# Shaping a minibinder against lumazine synthase

The starting design was an 88-residue minibinder set against 6,7-dimethyl-8-ribityllumazine synthase from *Propionibacterium australiense*. Its second helix lay across helical parts of the target, while its strands and a loop met an adjoining target loop.

Target sequence: MAETGDAPANAIEPTTLTAQAGRRGDGSPVSVAIVAASWYAEIMDGLIAGATRACADAAITPDVIRVPGSFELPLGAQAALRDHDAVIALGVVVRGGTPHFDYVCDAATAGLTRVSLDSGKPVGFGLLTCENADQAWDRAGLPGSAKDHGYEATAAALRMVAVTEGRG

Starting binder: MKEERLEYLKALLKELKENPNAKFTKKDIREFYRQFREIVLKLMEKGEPYVPKDGGVFFVKREERDKKMDYKDAIIYLLEQLIKLLEQ

The predicted pose of the binder on its target:
């Protein structure tokens, strides 16, 4: 199902995370891994920078783990969750005019969902699935982009740490 | 190479400032990023997020985060910062 009409009233100013967002209920720091695919390196720069900035706002120094492509994000996330409280999975998939785009998007999405549910730990969904590189650029938090999806996926994952602890 | 890149930026800045009909497309921004990738990354790392009044994502010095800029103004700002860094 494609994106429905967003609620634009809340989209004017992104909420900046604070150091509290990077704390577990007992006050210990949340540990985060950024698992980043390698295709579309320039767009990935934006996604990684946004996720890193969100971590910094939350007083977290993340580990950055590179994987070959978006298809490898689920296994990379699974491995990283052994030693981290949350993973931010970042990748870019751009349609090349064939159905292979759908296979990669479906596999990565289903795999990341499964990894998160099986571990009980948040996986920030920073996979851009786009019809062309311009759309991906527009979401990647580069100068001139419309959105900063790497930051947003990280903020959501950190919120889910609190939710899964029952802190709501 | 540095001098050629600097001349390119100065010409683009002059065109944007002096021609109200000058267009600067998303494709132009991507090509611009490719030419100046490492400097742009440095500005992103050191700057604070800024959203122009007509939308978009940019990065500005902390002391300039309250400027009132539209998207075109933010592009001009970015070019000015790159020129300053290249002239150092």
């Amino acid at each position: 199902m494609a994106e429905t009409g967003d609620a634009p009233a809340n989209a004017i100013e992104p909420t900046t995370l604070t150091a509290q967002a990077g704390r577990r209920g007992d006050g210990s720091p949340v540990s985060v891994a950024i698992v980043a695919a390698s295709w579309y390196a320039e767009i990935m720069d934006g996604l990684i920078a946004g996720a890193t900035r969100a971590c910094a706002d939350a007083a977290i120094t993340p580990d950055v783990i590179r994987v070959p492509g978006s298809f490898e994000l689920p296994l990379g996330a699974q491995a990283a969750l052994r030693d981290h409280d949350a993973v931010i999975a970042l990748g870019v998939v751009v349609r090349g005019g064939t159905p292979h785009f759908d296979y990669v998007c479906d596999a990565a999405t289903a795999g990341l969902t499964r990894v998160s549910l099986d571990s009980g730990k948040p996986v920030g969904f920073g996979l851009l699935t786009c019809e062309n590189a311009d759309q991906a650029w527009d979401r990647a938090g580069l100068p001139g982009s419309a959105k900063d999806h790497g930051y947003e996926a990280t903020a959501a994952a950190l919120r889910m740490v609190a939710v899964t602890e029952g802190r709501g | 190479m540095k001098e050629e890149r600097l001349e390119y930026l100065k010409a683009l800045l002059k065109e944007l400032k002096e021609n109200p009909n000058a267009k600067f497309t998303k494709k132009d921004i991507r090509e611009f990023y490719r030419q100046f990738r490492e400097i742009v990354l440095k500005l992103m790392e050191k700057g604070e997020p800024y959203v122009p009044k007509d939308g978009g994502v940019f990065f500005v010095k902390r002391e300039e985060r309250d400027k009132k800029m539209d998207y075109k103004d933010a592009i001009i700002y970015l070019l000015e910062q790159l020129i300053k860094l290249l002239e150092q």

All structures and binding effects here were computed, and none was measured in an experiment. Each candidate was built from and compared with the reference, the best design up to that point. Residues belong to the binder unless labelled as the target's.

## The loop at position 57

The first mutation was V57I. V57 packed against target G141, S145 and K147 and made backbone hydrogen bonds to target G144 and S145. In this binder, V57I boosted predicted binding and became the reference. Isoleucine kept the hydrogen bonds and lay against target A146, K147 and D148. Its extra carbon probably extended its reach, while its valine-like branching preserved the backbone shape.

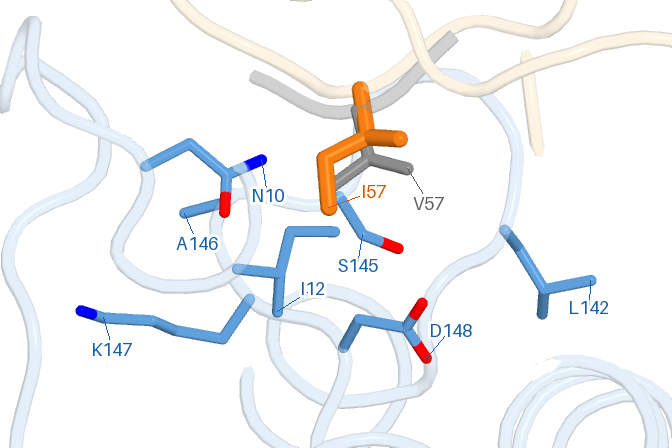
V57I beside target S145, A146, K147 and D148, with the old side chain gray, the new one orange and target residues blue. In every panel, a dashed line is a polar contact in that particular model; some don't hold up in repeat predictions, and the text doesn't count them.

I29E+I57L changed that isoleucine along with another, which rested on target P143. The variant was predicted to perform far worse than the reference. No reliable bound arrangement emerged. A charge beside proline or altered branching in the loop could have been responsible.

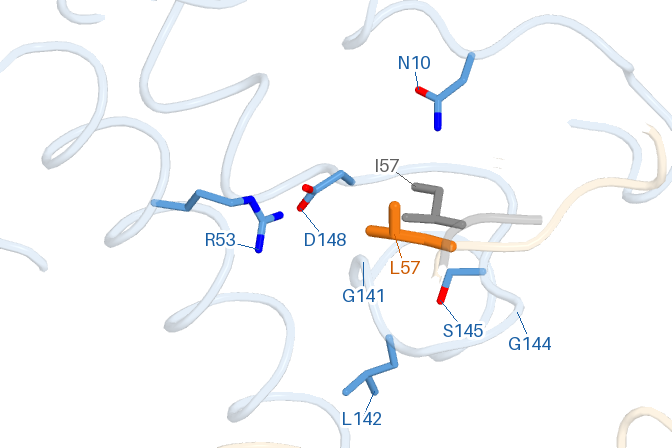
I57L overlaid on the reference pose, near target G141, G144, S145 and D148.

## The face of helix 2

Y33K replaced a tyrosine that touched target E42, D45, W137 and L142 and hydrogen-bonded to that D45. It amounted to a severe downgrade in modelled binding, and the binder could not be placed with confidence. Although lysine complements acidic residues, it presumably could not replace a broad ring spanning both polar and nonpolar surfaces.

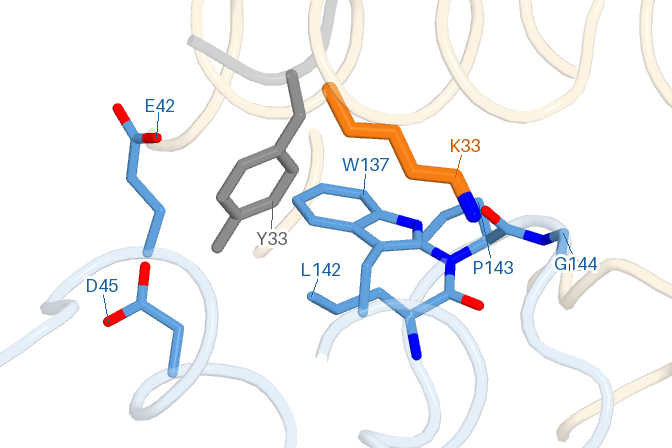
Y33K overlaid on the reference pose, among target E42, D45, W137 and L142.

R30L exchanged an arginine that formed a salt bridge with target D134 and leaned on target W137. By the calculations, it compromised binding heavily. Leucine still met the tryptophan, but the bridge vanished, the binder shifted, and I29, Y33 and R37 each lost a packing contact. The charge pair had probably helped hold the helix in register.

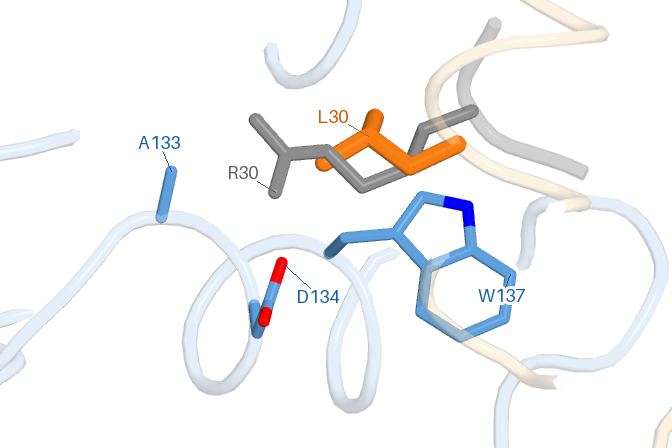
R30L with target A133, D134 and W137.

R30W+M44F altered the same arginine and a methionine nestled against target L142 and P143. Together they sharply reduced predicted binding, leaving no dependable pose. Tryptophan, like leucine, cannot form the salt bridge, although a rigid ring at position 44 may also have fitted poorly.

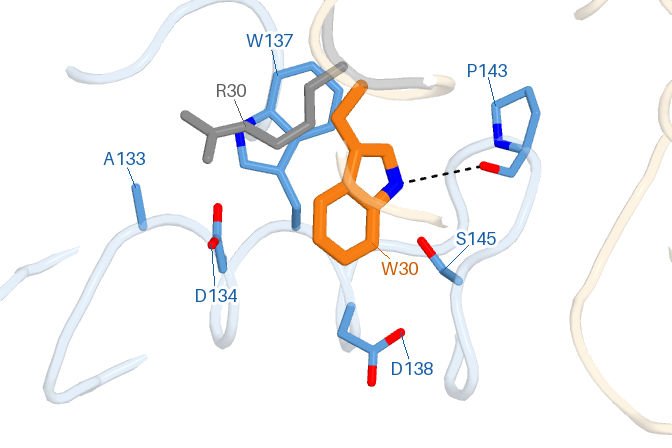
R30W near target D134, W137 and D138.

## The strands and neighboring helices

F59N removed a ring in strand 2 that lay against target R53. In the model, this variant performed far worse than the reference. Asparagine found no lasting partner, suggesting that a small polar group could not supply the surface the ring had offered to arginine.

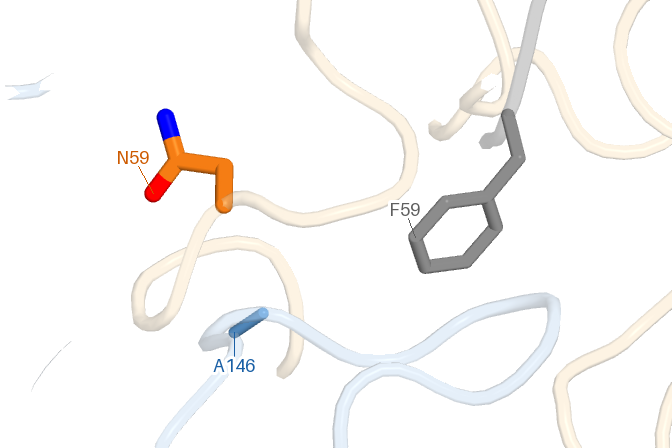
F59N near target A146, with the earlier binder overlaid on the new pose.

E45L+V51K changed a helix 2 residue and a loop residue, neither in regular contact with the target. The pair was an upgrade to predicted binding and became the reference. L45 now packed against target A49 and T52, while K51 made no persistent contact. The added nonpolar packing was a plausible cause, but neither mutation was tested alone.

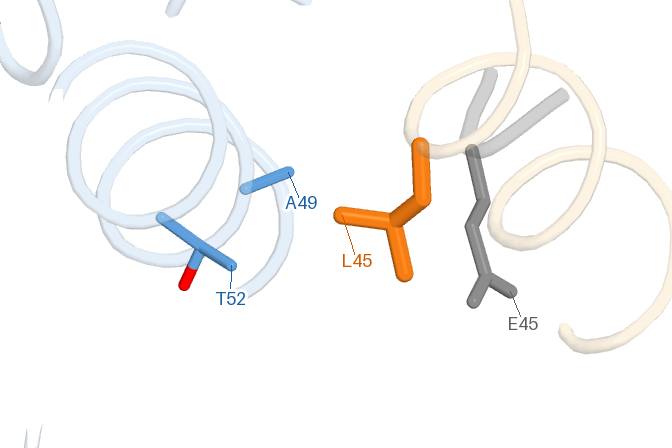
E45L with target A49 and T52.

Y71W enlarged a helix 3 residue that by now only grazed target G144. It appeared to boost computed binding and was carried forward. Tryptophan packed against the glycine, probably because its larger ring could reach the backbone that glycine leaves exposed.

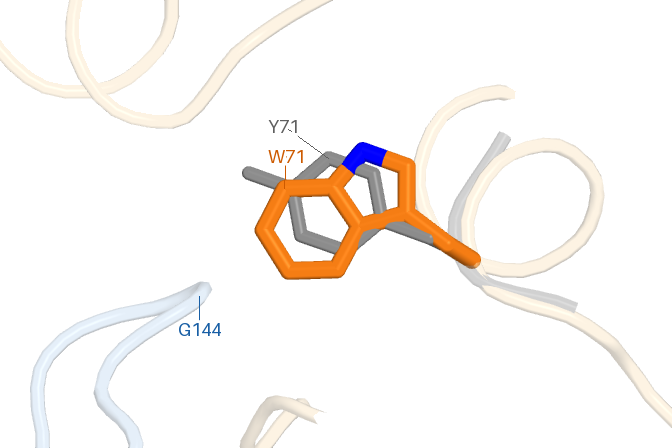
Y71W beside target G144.

R34K+P49L altered an arginine paired with target E42 and a proline resting on target R53. In this binder, the combination reduced predicted binding. K34 only brushed target E42, and L49 only skimmed target R53 and D148. Lysine's shorter reach or the loss of proline's compact ring could have explained the decline.

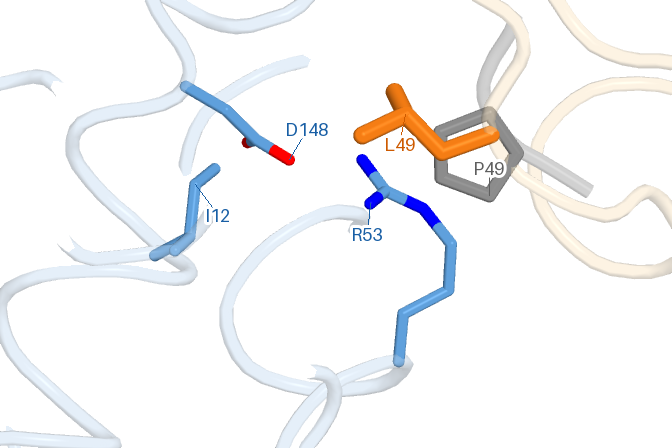
P49L with target I12, R53 and D148.

F59Y+R65L added a hydroxyl to the ring then touching target R53 and P143, and replaced a loop arginine with no stable target partner. The variant was modelled on par with the reference and was not adopted. Y59 instead packed against target G141 and hydrogen-bonded to its backbone, while L65 gained no partner.

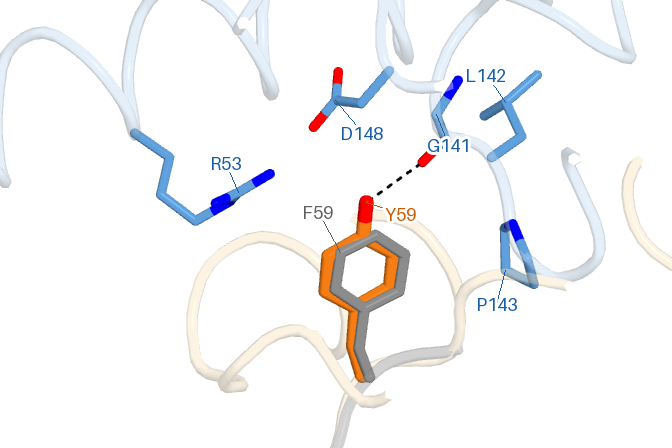
F59Y among target R53, G141 and P143.

The next candidate carried F59Y alone, changing the same ring. It was a neutral mutation for predicted binding, and the reference stood. Tyrosine again traded the old contacts for target G141, so the new hydrogen bond apparently only offset what was lost. R65L had evidently mattered little.

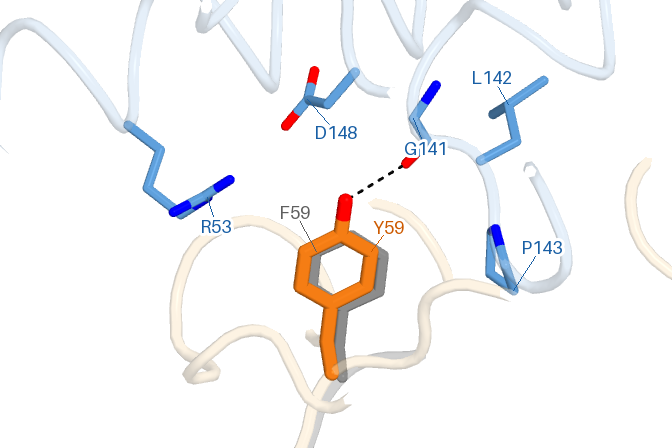
F59Y as a single mutation, with target R53, G141 and P143.

## Around the rim of the interface

A74L enlarged a helix 3 alanine that had no sustained target contact. It appeared to compromise modelled binding. Leucine made no such contact either, so the interface offered no explanation; crowding within the binder was one possibility.

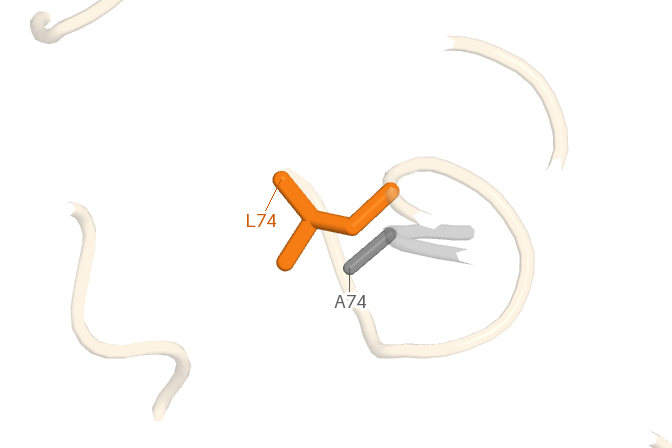
A74L, with no target residue close enough to be drawn.

E48P+F59Y changed a strand 1 glutamate with no regular target partner, plus the ring against target R53 and P143. The pair greatly reduced predicted binding. Y59 hydrogen-bonded to target R53 and G141, and the M44 backbone also bonded to that arginine, but F58 lost target G144 and R37 lost target A41. Since F59Y alone had been neutral, suspicion fell on proline, which lacks a backbone NH and can distort a strand.

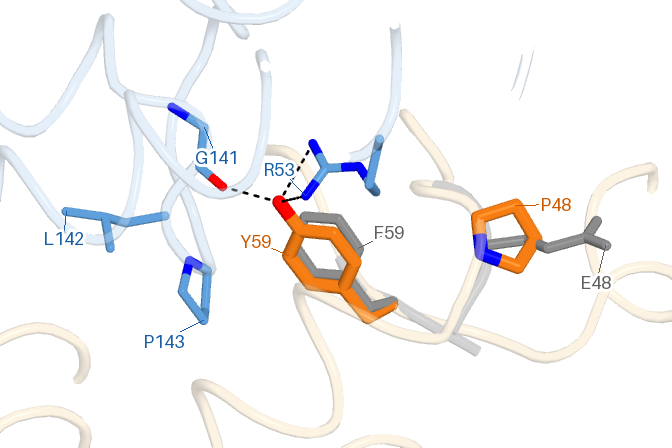
E48P+F59Y with target R53, G141, L142 and P143.

F58N+W71F shrank two aromatic residues: F58 covered target P143 and G144, and W71 met the same glycine. This variant's computed performance fell far below the reference. N58 lost steady contact and F71 scarcely reached the glycine, although M44 and L45 gained contacts. Reduced cover over the target loop was the likely cause, with each mutation's share unknown.

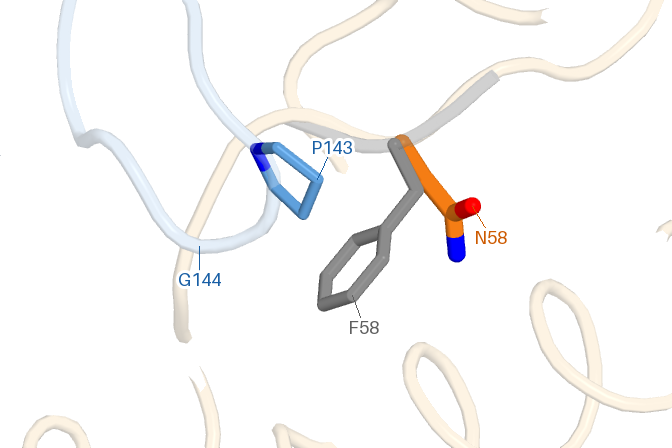
F58N with target P143 and G144.

K27E reversed the charge of a helix 2 lysine that lightly touched target D134. It proved neutral for predicted binding and was not kept. Glutamate made no lasting contact, suggesting that this position was too peripheral for its charge to matter much.

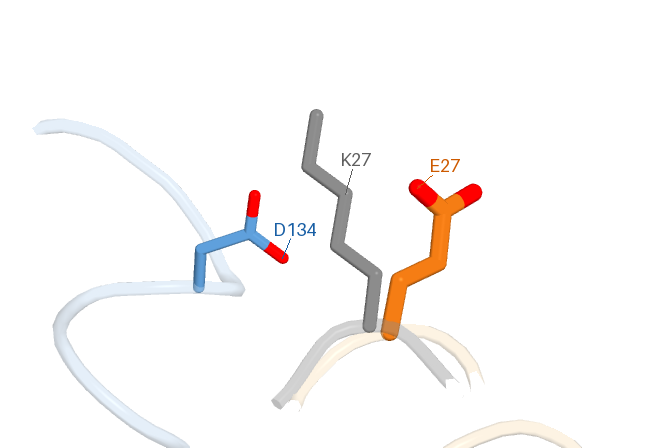
K27E near target D134.

E48P+L85E changed residues in strand 1 and helix 3, neither steadily touching the target. The calculations indicated badly compromised binding. Both replacements also lacked target partners, and a new M44 backbone hydrogen bond to target R53 did not explain the loss. Proline may again have distorted the strand, or glutamate may have disturbed the binder's own packing.

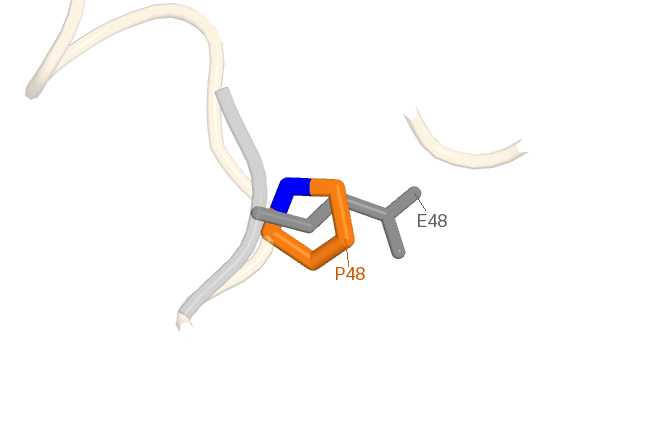
E48P, with no target residue near enough to be shown.

## What the target favors

The best design combined E45L+V51K+V57I+Y71W. Its predicted binding was far better than that of the start, and its interface was modelled with confidence.

Final binder: MKEERLEYLKALLKELKENPNAKFTKKDIREFYRQFREIVLKLMLKGEPYKPKDGGIFFVKREERDKKMDWKDAIIYLLEQLIKLLEQ

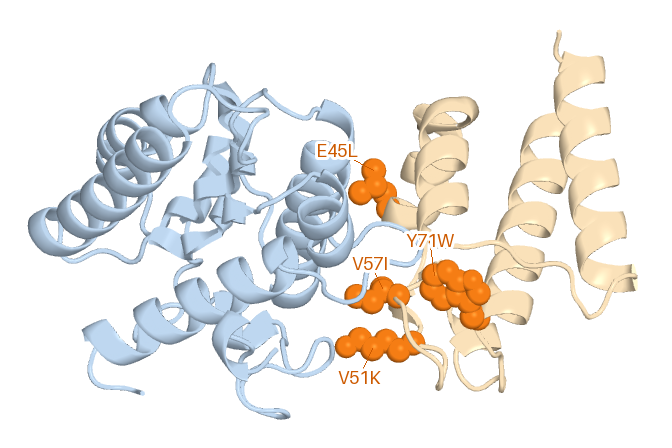
The final complex, with the target pale blue, the binder pale orange and side chains that differ from the start as orange spheres.

The predictions favored a positively charged helix facing the target's acidic residues. R30 paired with target D134, and Y33 bridged the acidic and nonpolar surfaces; replacing either was costly. K26, R34 and R37 formed further salt bridges with target D138, E42 and D45, respectively, although their separate contributions were not established.

Along the target loop, the models favored nonpolar cover: I29, V40, M44 and F58 around target P143, tryptophan at 71 over target G144, and isoleucine at 57 with its backbone hydrogen bonds intact. Position 59 suited an aromatic ring, either phenylalanine or tyrosine. Leucine at 45, gained together with K51, extended the packing to target A49.

The predictions argued against uncharged replacements for R30, lysine at 33, small polar residues in place of the strand 2 rings, leucine at 74 and, with less certainty, proline at 48.